# Designing a nanobody against a coral Roadblock/LAMTOR2 domain

The surface covered by this nanobody (VHH) ran across several helices and the strands and loops between them, mixing hydrophobic side chains with polar groups and exposed backbone. It belonged to a Roadblock/LAMTOR2 domain-containing protein from stony corals (Scleractinia), and the sequence may represent just one domain. Every structure and binding effect described here was predicted by computer, not measured.

Target sequence: MDDLDVQAFQASVSKTDVERVLRRIQSHQGVIALMVTNRDGLILRSNLDLNTTRLYAVQYQSLINMTRSAVRELDPQNELCFIRVRNKRHEIMVAPTEDLVLIVVQLIGNVTESVQEAVFE

Starting nanobody: EVQLQASGGGLVQAGGSLRLSCAASGRTSSIVRAAWFRQAPGKEREFVTAIWASDDITSYTDSVKGRFTISRDNAKNTVYLEMNSLKPEDTAVYYCATVGAYYNSDSGRVKIDIYWGQGTQVTVSS

Computed backbone of the complex, before any changes:
Amino acid sequence: MDDLDVQAFQASVSKTDVERVLRRIQSHQGVIALMVTNRDGLILRSNLDLNTTRLYAVQYQSLINMTRSAVRELDPQNELCFIRVRNKRHEIMVAPTEDLVLIVVQLIGNVTESVQEAVFE
Amino acid sequence: EVQLQASGGGLVQAGGSLRLSCAASGRTSSIVRAAWFRQAPGKEREFVTAIWASDDITSYTDSVKGRFTISRDNAKNTVYLEMNSLKPEDTAVYYCATVGAYYNSDSGRVKIDIYWGQGTQVTVSS
């Protein structure tokens, strides 16, 4: 999943356009989860169970708020576009719009090269 | 966790068909996405197809579009790869893989990872 998919999501003006973009994101081999909430954290779409989705939504809503404030504090005429979080196992893309928040979890690098890593029980 | 057993490989003439199966056991309710990969001799393992458990959205690598079909049987916790119009270049070891997401309600922790089965050999003779 790349920046063009994020831009398409943020430019979407209809429910049909959003669904088309989400299906394209889901076609990427490295994407392992996709979640959409509204601005208030209501879960509109998720490939994950409710509790997992809620955890992501709460944590990344907080991150969006803090990051948006930091961007505006440095330049009040600027605006946050998206956040990319890279950890040891995954990259998480978080893209807010006026009405929605997209959260995408993807594997780092080539899927076949990352698949033998430690699993927590 | 999740254990995967792939089967259904074999020797087939060009133009023939095979159906691969990937049976999942263990924490199968955690499966979010299933996929097939393949590895030809001397080549890197490559993506073939995947399907999402939640909405059945599929994707295919270009070389197999129109010939291969991925599907799921939720009751059997099994993913299938139906291969038609097989070509010698489809010869490879085929691997199934799943993405599993586990939420521990006691700790509030999440683990999302990919799990691999053993391969099944597909050989297409000309």
């Amino acid at each position: 999943m790349d920046d063009l998919d994020v831009q398409a999501f943020q430019a979407s003006v209809s429910k049909t356009d959003v669904e088309r973009v989400l299906r394209r994101i889901q076609s990427h081999q490295g994407v392992i989860a996709l979640m959409v909430t509204n601005r208030d954290g209501l879960i509109l779409r998720s490939n994950l169970d409710l509790n997992t989705t809620r955890l992501y939504a709460v944590q990344y809503q907080s991150l969006i708020n803090m990051t948006r404030s930091a961007v505006r504090e440095l330049d009040p005429q600027n605006e946050l576009c998206f956040i990319r979080v890279r950890n040891k196992r995954h990259e998480i893309m978080v893209a807010p719009t006026e009405d929605l928040v997209l959260i995408v979890v993807q594997l780092i690098g080539n899927v076949t090269e990352s698949v033998q890593e430690a699993v927590f029980e | 966790e999740v254990q995967l057993q792939a089967s259904g490989g074999g020797l087939v003439q060009a133009g023939g068909s095979l159906r691969l199966s990937c049976a999942a056991s263990g924490r199968t309710s955690s499966i979010v996405r299933a996929a097939w990969f393949r590895q030809a001799p001397g080549k890197e393992r490559e993506f073939v197809t995947a399907i999402w458990a939640s909405d059945d959205i599929t994707s295919y690598t270009d070389s197999v579009k129109g010939r291969f079909t991925i599907s799921r049987d939720n009751a059997k916790n099994t993913v299938y790869l139906e291969m038609n119009s097989l070509k010698p270049e489809d010869t490879a070891v085929y691997y199934c893989a799943t993405v599993g997401a586990y939420y521990n309600s006691d700790s509030g922790r999440v683990k999302i990872d990919i799990y691999w089965g053993q391969g099944t050999q597909v050989t297409v003779s000309s």

Numbering runs sequentially along each chain rather than following an antibody scheme. In each round, a script changed the nanobody, and the result was compared with the baseline, the best design so far.

## Round 1: D55G, G108S and Y115I

In the binder's CDR2, D55 hydrogen-bonded to target Q26 and formed a salt bridge with target R45. In CDR3, G108 grazed target L55, and Y115 rested against target V119. The variant was a far poorer predicted binder and was discarded. It had no reliable pose, so neither its contacts nor the responsible change could be identified.

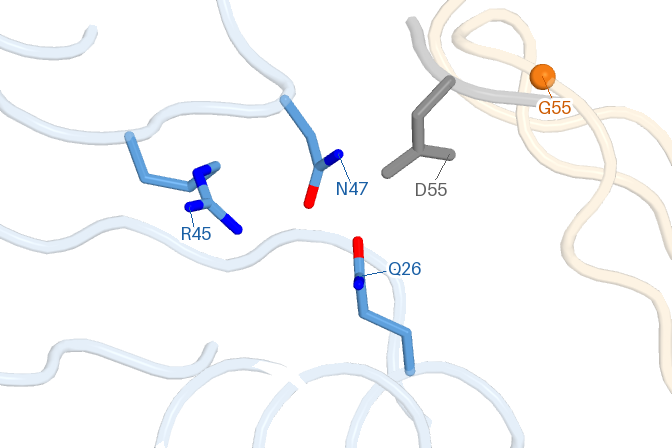
D55G near target Q26, R45 and N47, with the old side chain in gray, the new in orange and target residues in blue. These views use one predicted model apiece and draw its polar contacts as dashes; only those that persist from model to model count as bonds in the text.

## Round 2: G108N

Binder G108, lacking a side chain, only brushed target L55. Asparagine was predicted to strengthen binding, and G108N entered the baseline. The new residue packed against L55, probably covering helix surface that glycine could not reach.

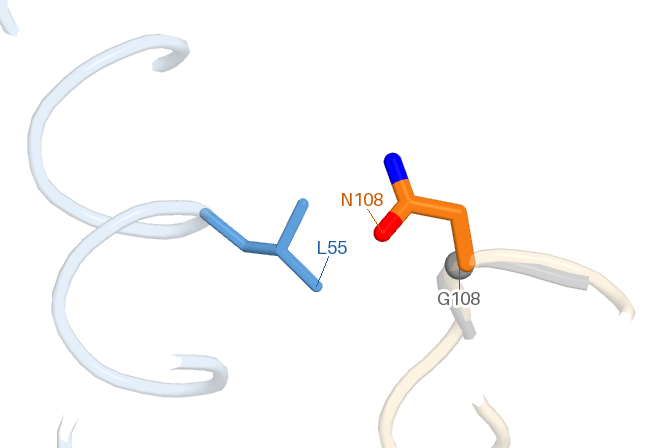
G108N beside target L55.

## Round 3: S54G, D55Y and S59N

These CDR2 changes replaced S54, hydrogen-bonded to target N47; D55, paired with target Q26 and R45; and S59, which lay against target S27 and bonded to its backbone. Together they were predicted to weaken binding greatly and were dropped. No dependable pose emerged. Disturbing several polar contacts at once may have been too much, but no single change could be blamed.

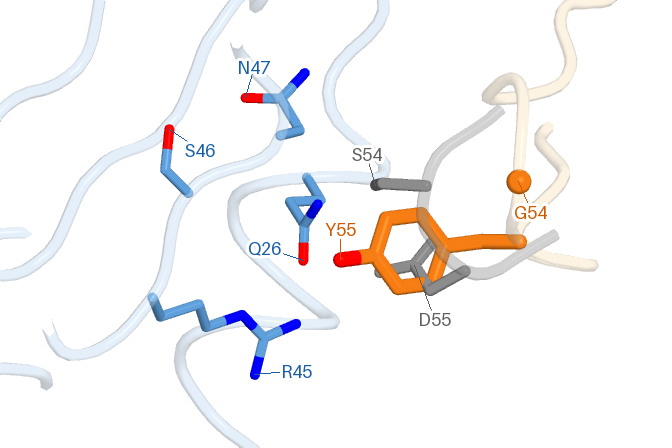
D55Y and S54G with target Q26, R45, S46 and N47.

## Round 4: D55N

This change kept the shape of binder D55, the partner of target Q26 and R45, while removing its charge. The result was a better predicted binder and became the baseline. N55 retained the Q26 hydrogen bond without the salt bridge, while binder S54 gained packing on target N47 and binder I112 on target L48. Perhaps the salt bridge had not repaid the cost of drawing a charged group out of water.

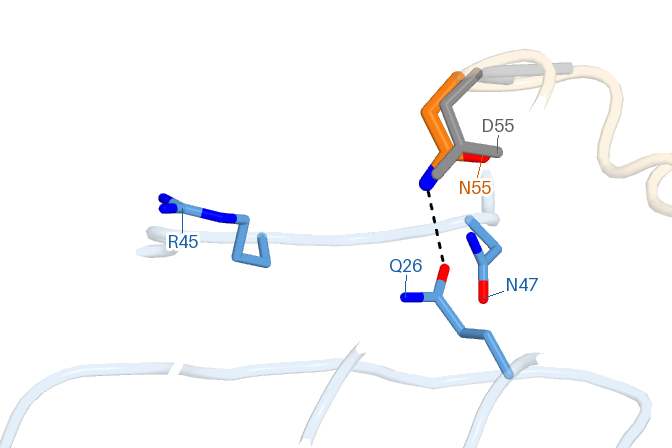
D55N near target Q26, R45 and N47.

## Round 5: D113A

D113 in CDR3 formed a salt bridge with target R89. Alanine was predicted to weaken binding and was not kept. It made no lasting contact, and neighboring binder I112 lost its packing on target L48 and Y56 and its backbone hydrogen bond to target H90. The aspartate may have helped position this stretch of loop.

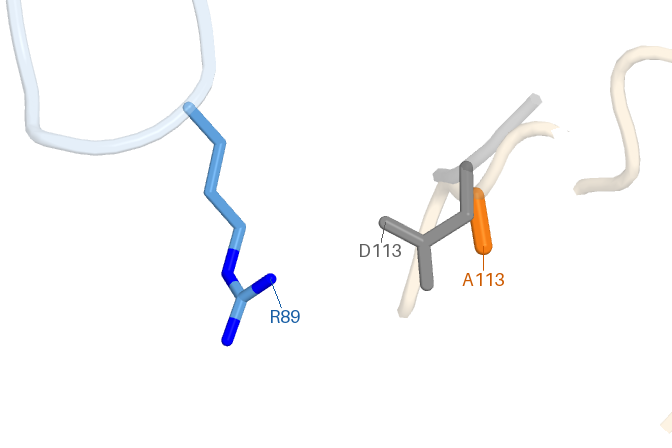
D113A with target R89.

## Round 6: T58Y

T58 in CDR2 had no persistent contact with the target. Tyrosine made a much poorer predicted binder, leaving the baseline unchanged. Y58 only skimmed target S27, and the packing gained by binder S54 and I112 in round 4 disappeared. These small differences hardly explained so large a drop, though the bulky ring may have distorted CDR2.

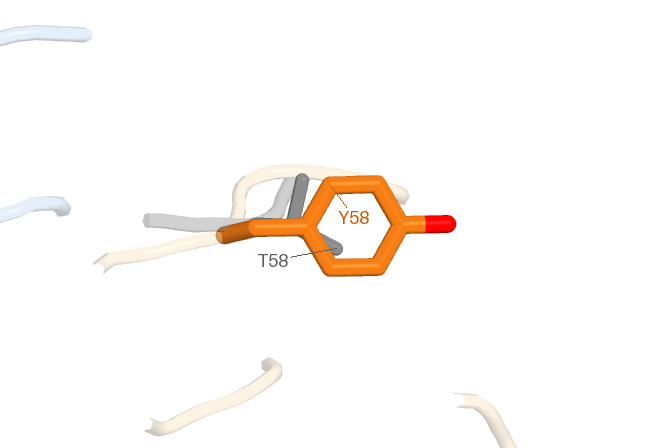
T58Y, with no target residue close enough to be drawn.

## Round 7: A101V, Y103Q and I114Y

In CDR3, A101 lightly touched target L48, Y103 lay against target N51 and L55, and I114 packed on target L107. The combination was predicted to strengthen binding, and all three changes were carried forward.

In a shifted pose, V101 packed on target L48, while Q103 stayed on target L55 and made a backbone hydrogen bond with target T52. Y114 hydrogen-bonded to target H90 and nestled against H90, L107, V115 and A118. Binder I112 exchanged its H90 backbone bond and its L48 and Y56 contacts for packing on H90, and binder V110 reached target Y56. Fuller coverage of hydrophobic surface plausibly helped, although this round could not apportion the credit.

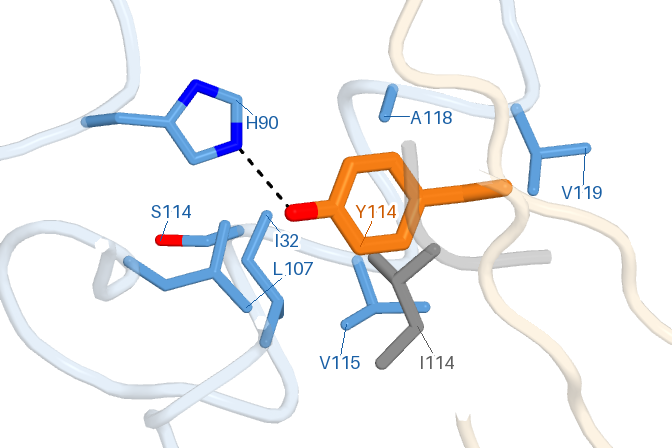
I114Y among target I32, H90, L107, V115 and A118.

## Round 8: Y114S

Binder Y114 spanned target H90, L107, V115 and A118 and hydrogen-bonded to H90. With serine there, the design was a far poorer predicted binder and was set aside. S114 touched only target V115, and binder Q103 lost its bond to target T52. Serine has a hydroxyl too, but was apparently too short to reach H90 or fill the space.

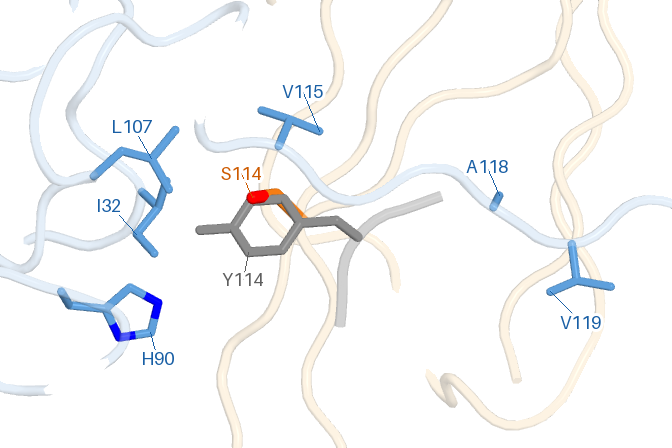
Y114S with target H90, L107, V115 and A118.

## Round 9: R33Y

R33 in CDR1 hydrogen-bonded to the backbone of target Q26, H28 and V31. Replacing it with tyrosine was predicted to weaken binding, so arginine stayed. Y33 bonded to the backbone of target G30 and packed on target V31 and I32, but the pose moved, and binder S54 and S59 lost their hydrogen bonds. A lone hydroxyl probably could not replace arginine's spread of donors, which suits the exposed carbonyls at a helix end.

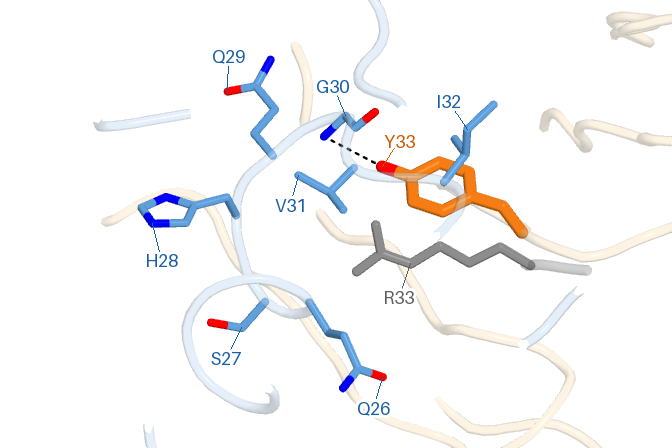
R33Y beside the target segment from Q26 to I32.

## Round 10: N55S

Binder N55 hydrogen-bonded to target Q26. Serine left predicted binding about the same, and the baseline kept asparagine. S55 made only glancing contact with Q26, and binder S54 stopped packing on target N47. The Q26 bond thus seemed dispensable, consistent with the gain in round 4 having come from removing the charge.

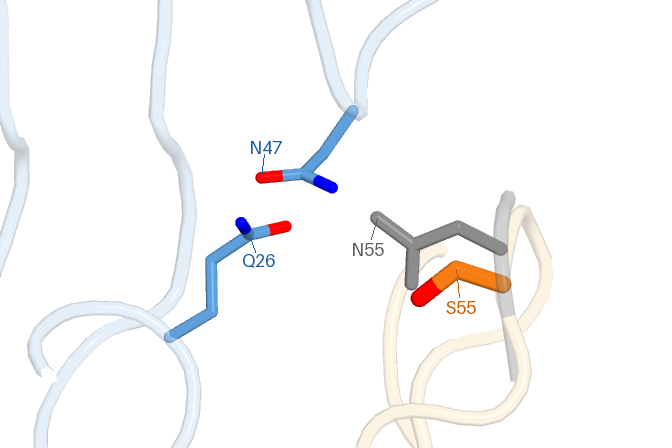
N55S near target Q26 and N47.

## Round 11: Y114Q

Glutamine, polar and flexible, replaced the binder tyrosine that engaged target H90, L107, V115 and A118. This was predicted to weaken binding sharply and was rejected. Q114 retained only target L107. As the pose shifted, binder R33 traded its bonds to target Q26 and H28 for one to Q29, and binder K111 approached the like-charged target R89. Taken with the serine result, this suggested that the site favored a broad ring over polarity alone.

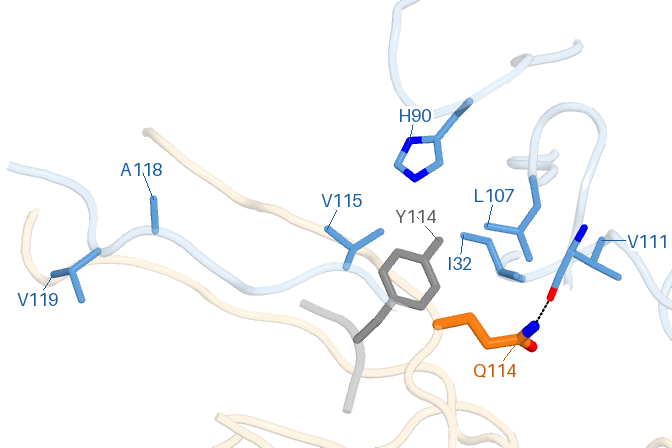
Y114Q with target H90, L107, V115 and A118.

## Round 12: Y102F

Y102 in CDR3 made only slight contact with target T52. Removing its hydroxyl gave a poorer predicted binder, which was not retained. F102 packed on target A118 and F120, and binder I112 recovered its earlier contacts. However, binder S59 and Q103 lost their hydrogen bonds, and binder V101 left target L48. The more hydrophobic ring may have drawn CDR3 into a less favorable arrangement.

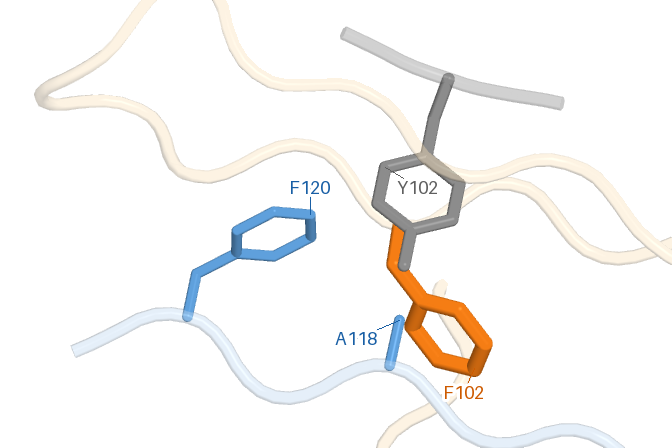
Y102F with target A118 and F120, the old binder laid onto the new pose.

## Round 13: R33I, V101I and Y115L

Binder R33 held the target backbone at Q26, H28 and V31, V101 packed on target L48, and Y115 by now scarcely reached target V119. Predicted binding was much weaker after these changes, and none was adopted. In an altered pose, I33 packed on target I32, I101 stayed on target L48, and L115 met target V115. Isoleucine's inability to replace arginine's hydrogen bonds was a likely cause, though it was not tested alone.

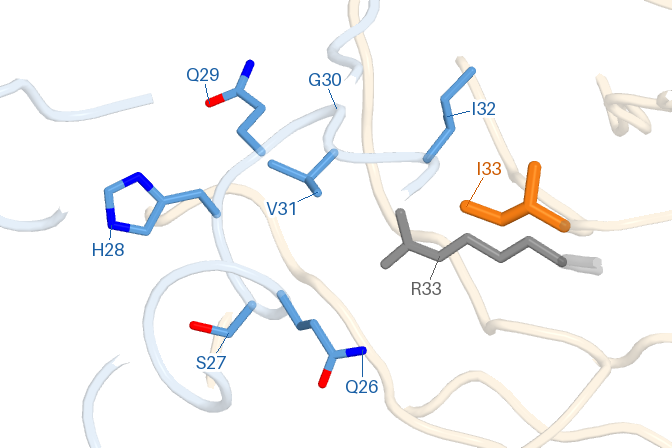
R33I beside target Q26, H28, V31 and I32.

## Round 14: R33H

Histidine took the place of binder R33, the hydrogen-bond donor to target Q26, H28 and V31. The variant was a far poorer predicted binder, and the baseline stood. H33 merely packed on target I32, and the pose shifted. Binder D113 regained a salt bridge with target R89 that had lapsed in the baseline, but binder S59 lost its bond to target S27. Histidine presumably lacked arginine's reach and array of donors.

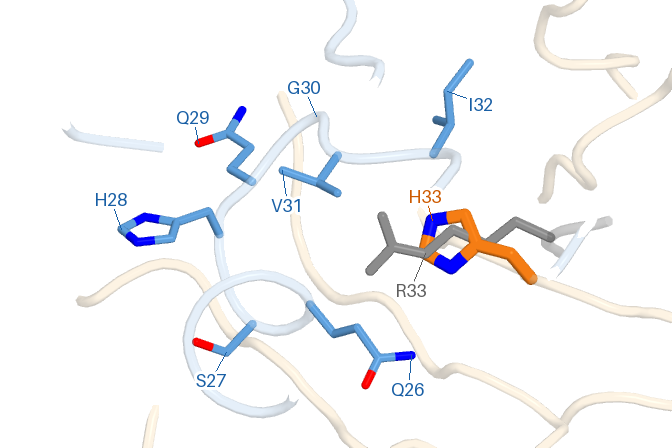
R33H beside target Q26, H28, V31 and I32.

## Round 15: V32T, S59M and V99S

V32 in CDR1 packed on target L48, S59 in CDR2 bonded to the backbone of target S27, and V99 in CDR3 packed on target I32. The set was predicted to weaken binding severely and was discarded. Without a trustworthy pose, the cause remained uncertain. Making two hydrophobic residues polar and removing the serine hydroxyl could each have contributed.

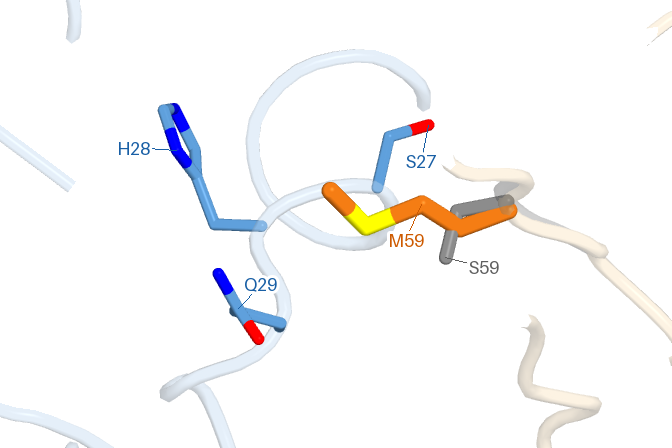
S59M near target S27, H28 and Q29, the variant laid onto the earlier design's pose.

## The final design

The best design came from round 7 and carried D55N, A101V, Y103Q, G108N and I114Y. It was a far better predicted binder than the starting nanobody, with a confidently modelled interface.

Final nanobody: EVQLQASGGGLVQAGGSLRLSCAASGRTSSIVRAAWFRQAPGKEREFVTAIWASNDITSYTDSVKGRFTISRDNAKNTVYLEMNSLKPEDTAVYYCATVGVYQNSDSNRVKIDYYWGQGTQVTVSS

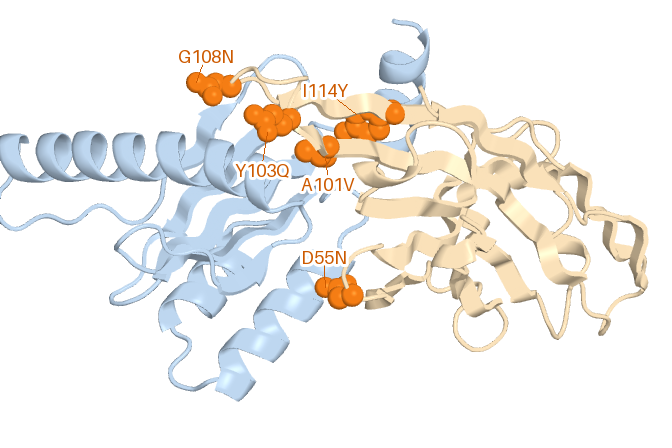
The final complex, with the target in pale blue, the binder in pale orange and side chains that differ from the start as orange spheres.

## What this target wants from a binder

The predictions favored two anchors: arginine at binder position 33, donating hydrogen bonds to the target backbone at Q26, H28 and V31, and tyrosine at 114, bonding to target H90 while covering L107, V115 and A118. Every replacement tried for either weakened predicted binding.

Around them, the models placed hydrophobic binder residues V32 and V101 on target L48, and W52, V99 and I112 on target I32, with S54 and S59 supplying hydrogen bonds. These roles rested on contacts, since none was tested alone. The predictions also favored a small, neutral polar residue at binder position 55 and asparagine over glycine at 108.

They argued against tyrosine at binder position 58, phenylalanine at 102 and alanine at 113, and against counting new packing as a gain when it displaced established hydrogen bonds to the target backbone around Q26 and S27.